Reading side-chain swaps in a minibinder for a MarR regulator

The target is a MarR family winged helix-turn-helix transcriptional regulator from Clostridium: MCYSGGCAEKLISLFKSIQGCLKSISQEFELTVPEMMIMLELYENKTMSLNELSEKIEFPKSSVSRIVDGLVNREYVSRKIPAENRRMVNLSISTKCLKCIDVAGINDRFDDVVVGGLEPEKAERMISGLEELSSILNKDRK

The starting design is a 79-residue minibinder: GYKERFERIKRMAEERGFPRLAREIQIYEDIIEDDNERELAEVILKRVEKMLRNPKLPERAREVYREVREEAREILREM

Structure prediction before any mutation:
Amino acid sequence: MCYSGGCAEKLISLFKSIQGCLKSISQEFELTVPEMMIMLELYENKTMSLNELSEKIEFPKSSVSRIVDGLVNREYVSRKIPAENRRMVNLSISTKCLKCIDVAGINDRFDDVVVGGLEPEKAERMISGLEELSSILNKDRK
Amino acid sequence: GYKERFERIKRMAEERGFPRLAREIQIYEDIIEDDNERELAEVILKRVEKMLRNPKLPERAREVYREVREEAREILREM
């Protein structure tokens, strides 16, 4: 059986849909998309340096720094200097953020949008397919 | 303290097939300092009560979330 083809059009359409989803969900939480992405990374990874964060979300360090400054000023992100390496500034979600913003709820909204209407086995296959597609696309980017 | 009770909650959630709940509790422990167990229990309770208000939550999941809710409530009552 041949597949119907059209991978370029399908990927472009998926990209537009993802952008819309990110924007819509971020607006529900009164965040910009980059703010939301940074907060989710910090939420999932106890602490991160600015360099690690920039590399992980693939944004320029200067842009991430500016956004992080804003999040620190809003008291959603904390800066700490590790005792063992005073040159490093570690970033983490603040306790105030847990009380004011439902960060776990952001993930809930994504889960609901992507797989909320699917049977568990189909949801698992969907997620596995997305992970495989991501791996394939990343391998080609070298 | 209450550290053993929080560990038991995480283990129960994992064993019942809800490792995401256990991970969320671990994230809260990482963010909230070790000595603020009241705040940890309060954040856990808030999260669980929100999940129980979701009409789409499957009944099997509701059962686990109810058990976590009751344990968090008991911890807070003892404090």

The site on the target includes Tyr43, Leu98, Lys99 and Ala104 in helices and Ile93 in a strand, with the acidic Glu44, Asp102, Asp108 and Asp111 around them. The binder faces it mainly with its second and third helices. All structures and outcomes here are predictions, with no affinity measurements behind them. Each candidate is compared with the parent, the best design so far, and every swap is in the binder.

The first candidate is Lys56Arg, in a loop where the lysine forms a salt bridge with target Asp112. Predicted binding is about the same, and the parent stays. Arginine keeps the bridge and adds contact with target Gly116, so either positive side chain seems to serve.

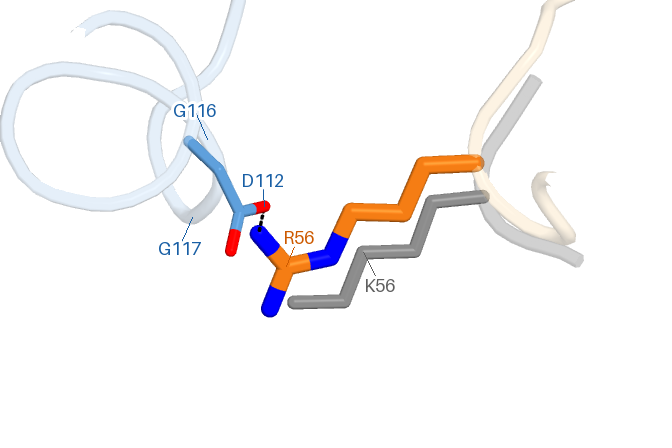
Lys56Arg near target Asp112, Gly116 and Gly117, with the old side chain gray, the new one orange and target residues blue. In every panel, a dashed line is a polar contact in that particular model; the description keeps to bonds found in a majority of the models.

Met51Leu changes a third-helix residue that only grazes target Asp108. The predicted effect is neutral, and the swap is not kept. Leucine makes no lasting target contact, and the bridge from binder Lys56 to target Asp112 disappears, apparently at little cost.

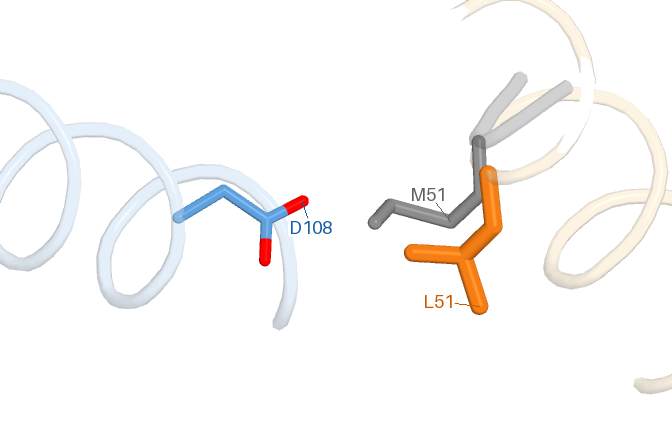
Met51Leu beside target Asp108.

Ile31Ala replaces a second-helix side chain that rests against target Ile93 and Leu98. Predicted binding is weaker. No reliable bound arrangement emerges, so new contacts cannot be read, but alanine is probably too short to cover these hydrophobic residues.

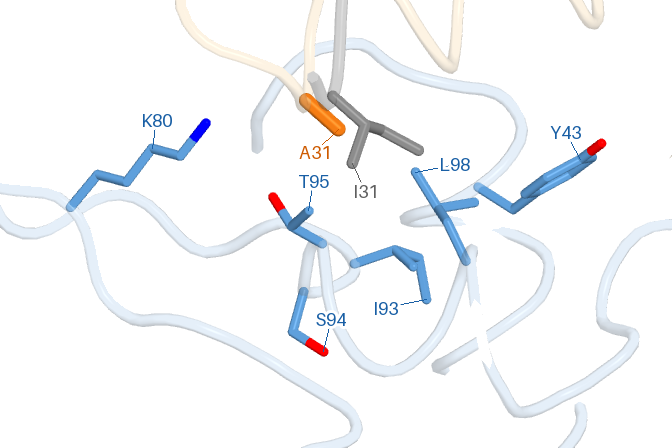
Ile31Ala with target Tyr43, Ile93, Thr95 and Leu98.

Met51Glu returns to the methionine at the edge of target Asp108. This candidate comes out behind in the prediction. Its placement on the target is uncertain; a plausible cause is repulsion between the new carboxylate and the aspartate.

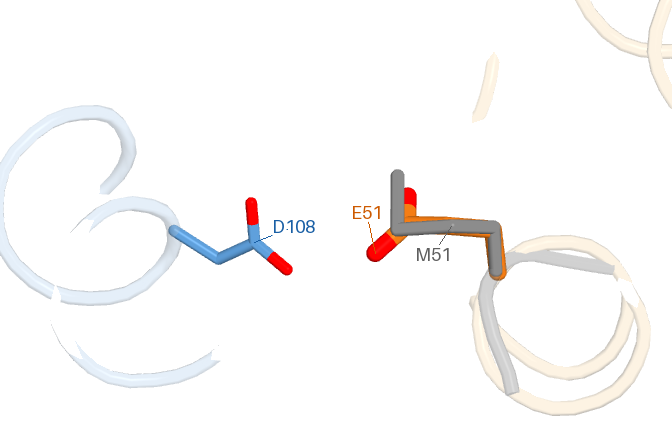
Met51Glu next to target Asp108.

Ile27Arg alters a second-helix residue lying against target Tyr43. The prediction is essentially level, so isoleucine stays. Arginine touches both Tyr43 and Glu44 of the target, and binder Tyr28 also reaches Tyr43, while binder Glu39 loses its packing on target Lys99. Arginine's long hydrocarbon stem may stand in for isoleucine.

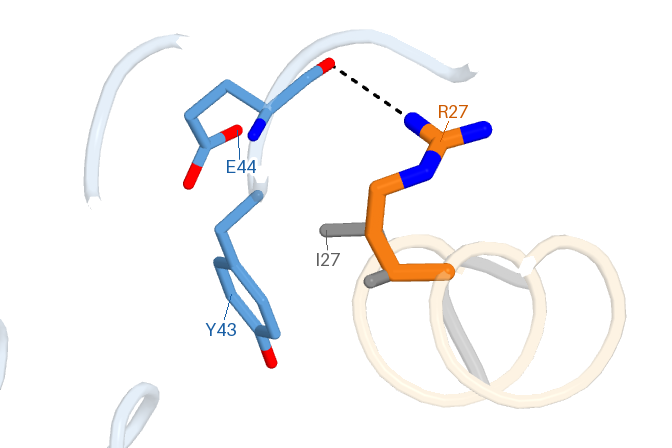
Ile27Arg with target Tyr43 and Glu44.

The next candidate combines Glu33Ser and Arg47Lys. Glu33, in a loop, brushes target Lys80; Arg47, in the third helix, lies on target Ala104 and forms a salt bridge with Asp108. Predicted binding is much weaker, with no dependable pose. Lysine keeps the charge but lacks arginine's flat, multiply hydrogen-bonding tip. That may matter, though the two swaps cannot be separated here.

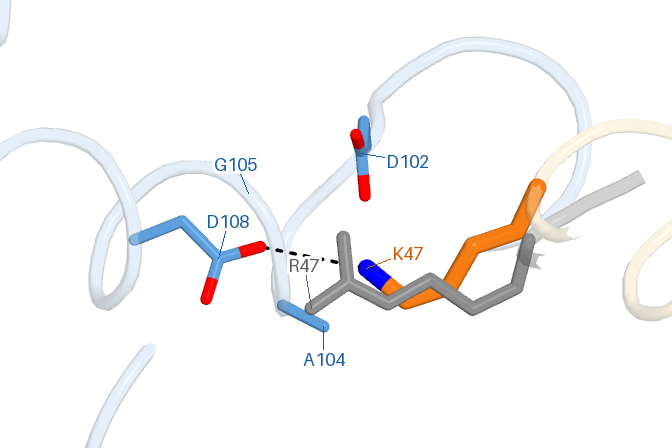
Arg47Lys among target Asp102, Ala104, Gly105 and Asp108.

Arg23Gln and Ile31Leu come together in the second helix. Arg23 bonds to both the side chain and backbone of target Glu44, and Ile31 sits on target Ile93 and Leu98. The pair is a poorer predicted binder, and the model cannot place it with confidence. Glutamine gives up the charge and leucine branches differently from isoleucine; either could be responsible.

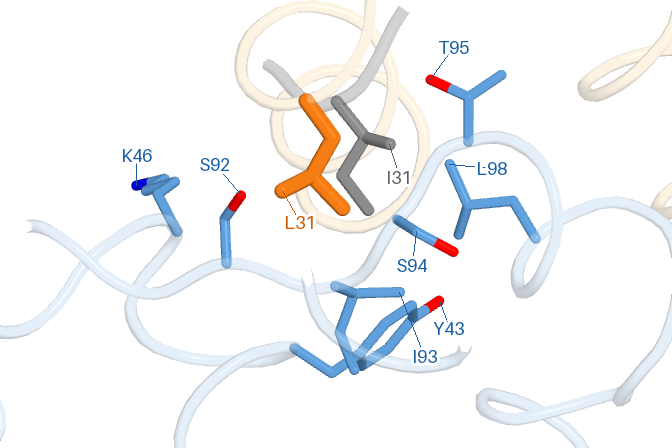
Ile31Leu with target Tyr43, Ile93, Thr95 and Leu98.

Arg47Thr changes only the arginine that meets target Ala104 and Asp108. The predicted effect is strongly negative, and no trustworthy complex results. Threonine is short and uncharged, so it presumably cannot reach or pair with the aspartate. This time the loss belongs to position 47 alone.

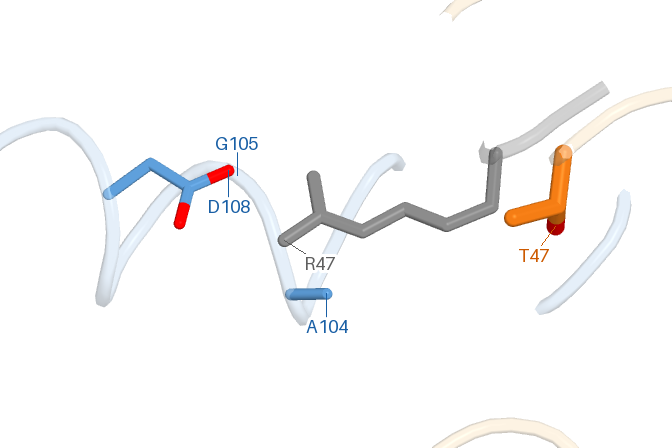
Arg47Thr facing target Ala104, Gly105 and Asp108.

Met51Phe puts a ring in place of the methionine that skims target Asp108. Predicted binding hardly changes, and the parent stands. Phenylalanine is just as marginal a contact, while binder Lys50 loses its packing on target Asp102 and Lys56 its bridge to target Asp112. The position seems to tolerate nonpolar side chains better than an acid.

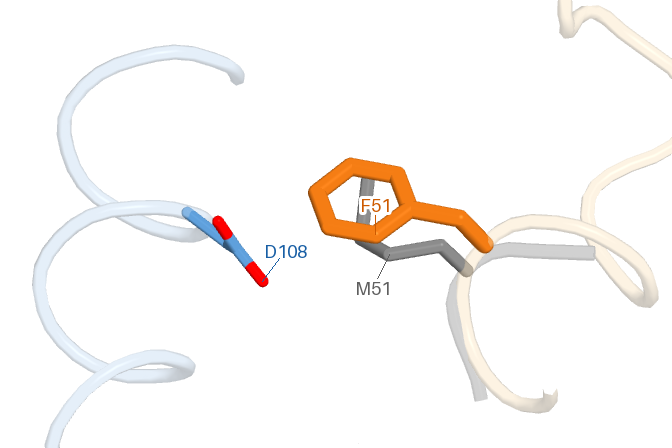
Met51Phe near target Asp108.

Lys50Asn swaps a third-helix lysine that leans on target Asp102 and forms a salt bridge with it. Predicted binding is stronger, and this becomes the parent. Asparagine hydrogen-bonds to Asp102 instead. Binder Glu24 now meets target Ala104, Tyr28 meets target Tyr43, and binder Val43 meets target Leu98. The shorter side chain may let the helices settle closer, and in this parent Arg47 also bridges to Asp102.

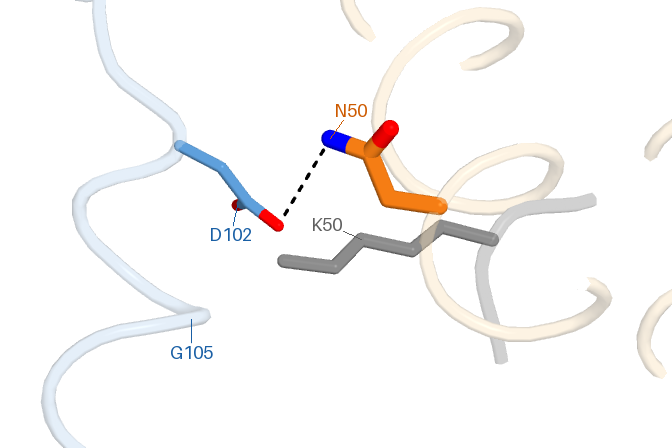
Lys50Asn with target Asp102 and Gly105.

Glu24Trp and Arg47Trp are tried together. Glu24, in the second helix, touches target Ala104 and lies near the like-charged Asp108; Arg47 touches Ala104 and bridges to target Asp102 and Asp108. The candidate falls far behind in the prediction and has no convincing pose. Two large rings may crowd the surface while giving up the salt bridges, but their shares are unknown.

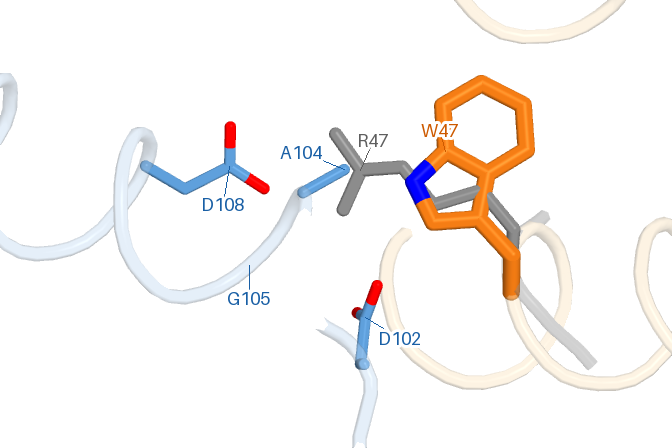
Arg47Trp, laid onto the parent's pose, with target Asp102, Ala104, Gly105 and Asp108.

Ile32Leu alters a loop residue resting on target Leu98. The predicted effect is negative. Leucine still touches Leu98 and adds target Thr95, so the contacts do not explain the decline. Touching more residues need not mean fitting better.

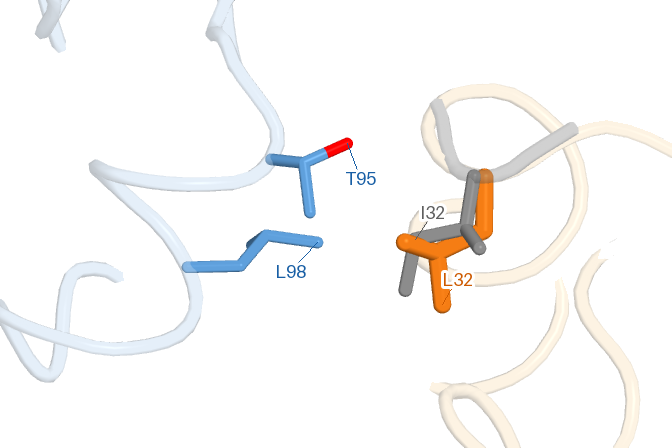
Ile32Leu beside target Thr95 and Leu98.

Arg47Tyr replaces the arginine spanning target Asp102, Ala104 and Asp108. It is a far poorer predicted binder, without a well-defined position on the target. Tyrosine can hydrogen-bond but offers no positive charge. Taken with the other variants, this suggests that the spot needs arginine's combination of charge, reach and shape.

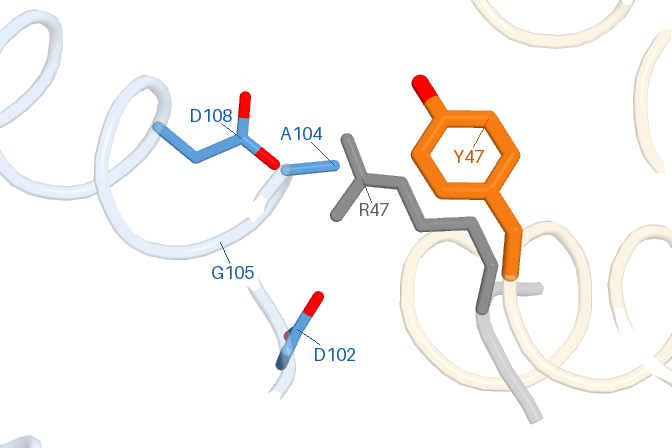
Arg47Tyr among target Asp102, Ala104, Gly105 and Asp108.

Glu39Asp and Lys46Phe both lie in the third helix, where Glu39 forms a salt bridge with target Lys99 and binder Lys46 rests against that same residue. The pair comes out ahead in the prediction and is carried forward. Asp39 keeps the bridge and packs against target Thr95 and Lys99, while Phe46 lies along target Lys99, Cys100, Ile101 and Asp102. Binder Glu42 gains a bridge to Lys99, Ile32 reaches Thr95, and Asn50 packs against Asp102. Broad coverage by the ring and one less positive charge beside Lys99 could both help, but neither swap is tested alone.

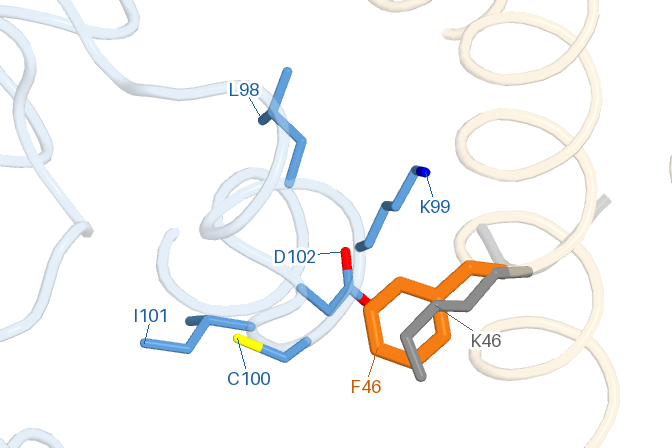
Lys46Phe along target Leu98, Lys99, Cys100, Ile101 and Asp102.

Met51Leu is tried again on this parent, where the methionine still only grazes target Asp108. Now the predicted effect is positive, and the swap joins the parent. Leucine has the same faint contact, so the interface offers no explanation. It may steady the binder's own helix, and its value appears to depend on the surrounding sequence.

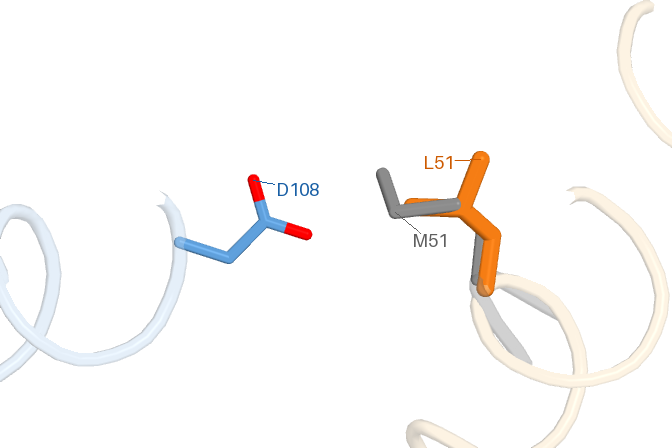
Met51Leu alongside target Asp108.

Glu24Leu replaces the glutamate that touches target Ala104 and sits close to Asp108. Predicted binding is much weaker. Leucine keeps the Ala104 contact and binder Asn50 hydrogen-bonds to target Asp102, but Arg20 loses its bridge to target Asp111 and Tyr28 leaves target Tyr43. Despite the apparent repulsion, the glutamate may help position neighbouring binder side chains.

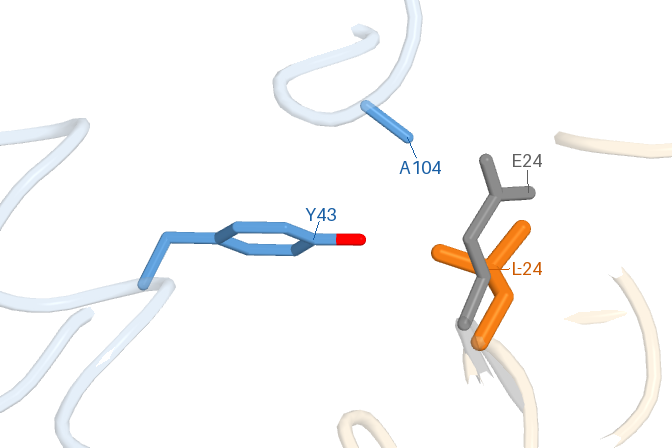
Glu24Leu with target Tyr43 and Ala104.

Ile27Met is paired with Asp39Leu. Ile27 lies on target Tyr43, while Asp39 touches target Thr95 and bridges to Lys99. The predicted effect is sharply negative. Methionine reaches Tyr43 and Glu44, and leucine keeps the packing but cannot form the salt bridge. Binder Arg47 and Asn50 gain contacts with target Asp102, while Ile31 leaves target Ile93 and Glu42 stops packing on Lys99. The lost charge is a reasonable suspect, though methionine may contribute.

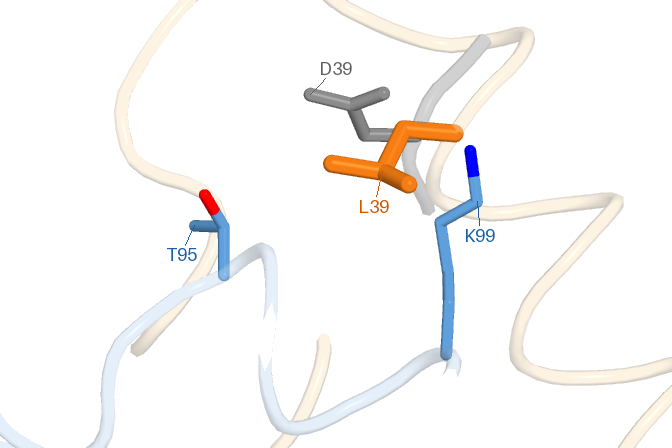
Asp39Leu with target Thr95 and Lys99.

Arg23Lys and Glu24Ile change neighbours: Arg23 bridges to target Glu44, and Glu24 touches target Ala104 near Asp108. This candidate lands well behind in the prediction. Lysine makes no lasting target contact, isoleucine stays on Ala104, and binder Asn50 gains a hydrogen bond to target Asp102. Binder Tyr28 again leaves target Tyr43, as with Glu24Leu, so both the lost bridge and the hydrophobic residue at 24 may be costly.

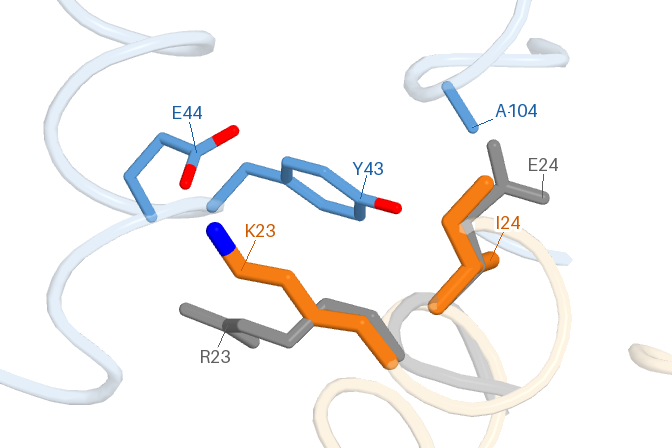
Arg23Lys and Glu24Ile with target Tyr43, Glu44 and Ala104.

Lys3Arg changes a first-helix residue with no regular target contact. Predicted binding is about unchanged, and the parent stays. Arginine does not engage the target either, which fits a conservative swap away from the interface.

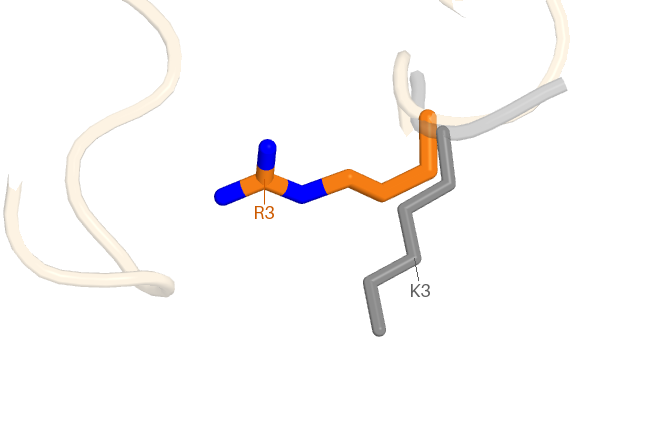
Lys3Arg, with no target residue close enough to be drawn.

The best design carries Glu39Asp, Lys46Phe, Lys50Asn and Met51Leu. It is a far better predicted binder than the start, with a confidently modelled interface: GYKERFERIKRMAEERGFPRLAREIQIYEDIIEDDNERDLAEVILFRVENLLRNPKLPERAREVYREVREEAREILREM

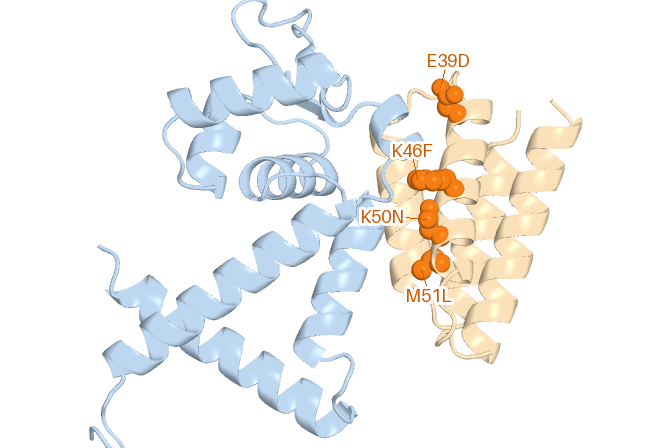
The whole final complex, target pale blue and binder pale orange, with side chains that differ from the start as orange spheres.

The predictions favor a hydrophobic patch framed by well-placed charges. Binder Ile31 and Ile32, with Tyr28 and Val43, cover target Leu98, and Ile31 also meets Ile93. Position 27 lies on target Tyr43 and accepts isoleucine or arginine. Binder Arg47, between target Asp102 and Asp108, tolerates none of the replacements tried, while Arg20 and Arg23 pair with target Asp111 and Glu44.

Around target Lys99, the favored combination is acids at binder positions 39 and 42 with phenylalanine at 46. Facing target Asp102, position 50 does better with a short polar asparagine than with lysine. Position 51 suits a nonpolar residue, leucine in the final setting.

The predictions argue against shrinking Ile31, exchanging Ile32 for leucine, putting an acid at 51 or making Glu24 hydrophobic. Removing the charge at 39 or replacing Arg23 also looks risky, though those swaps appear only in pairs.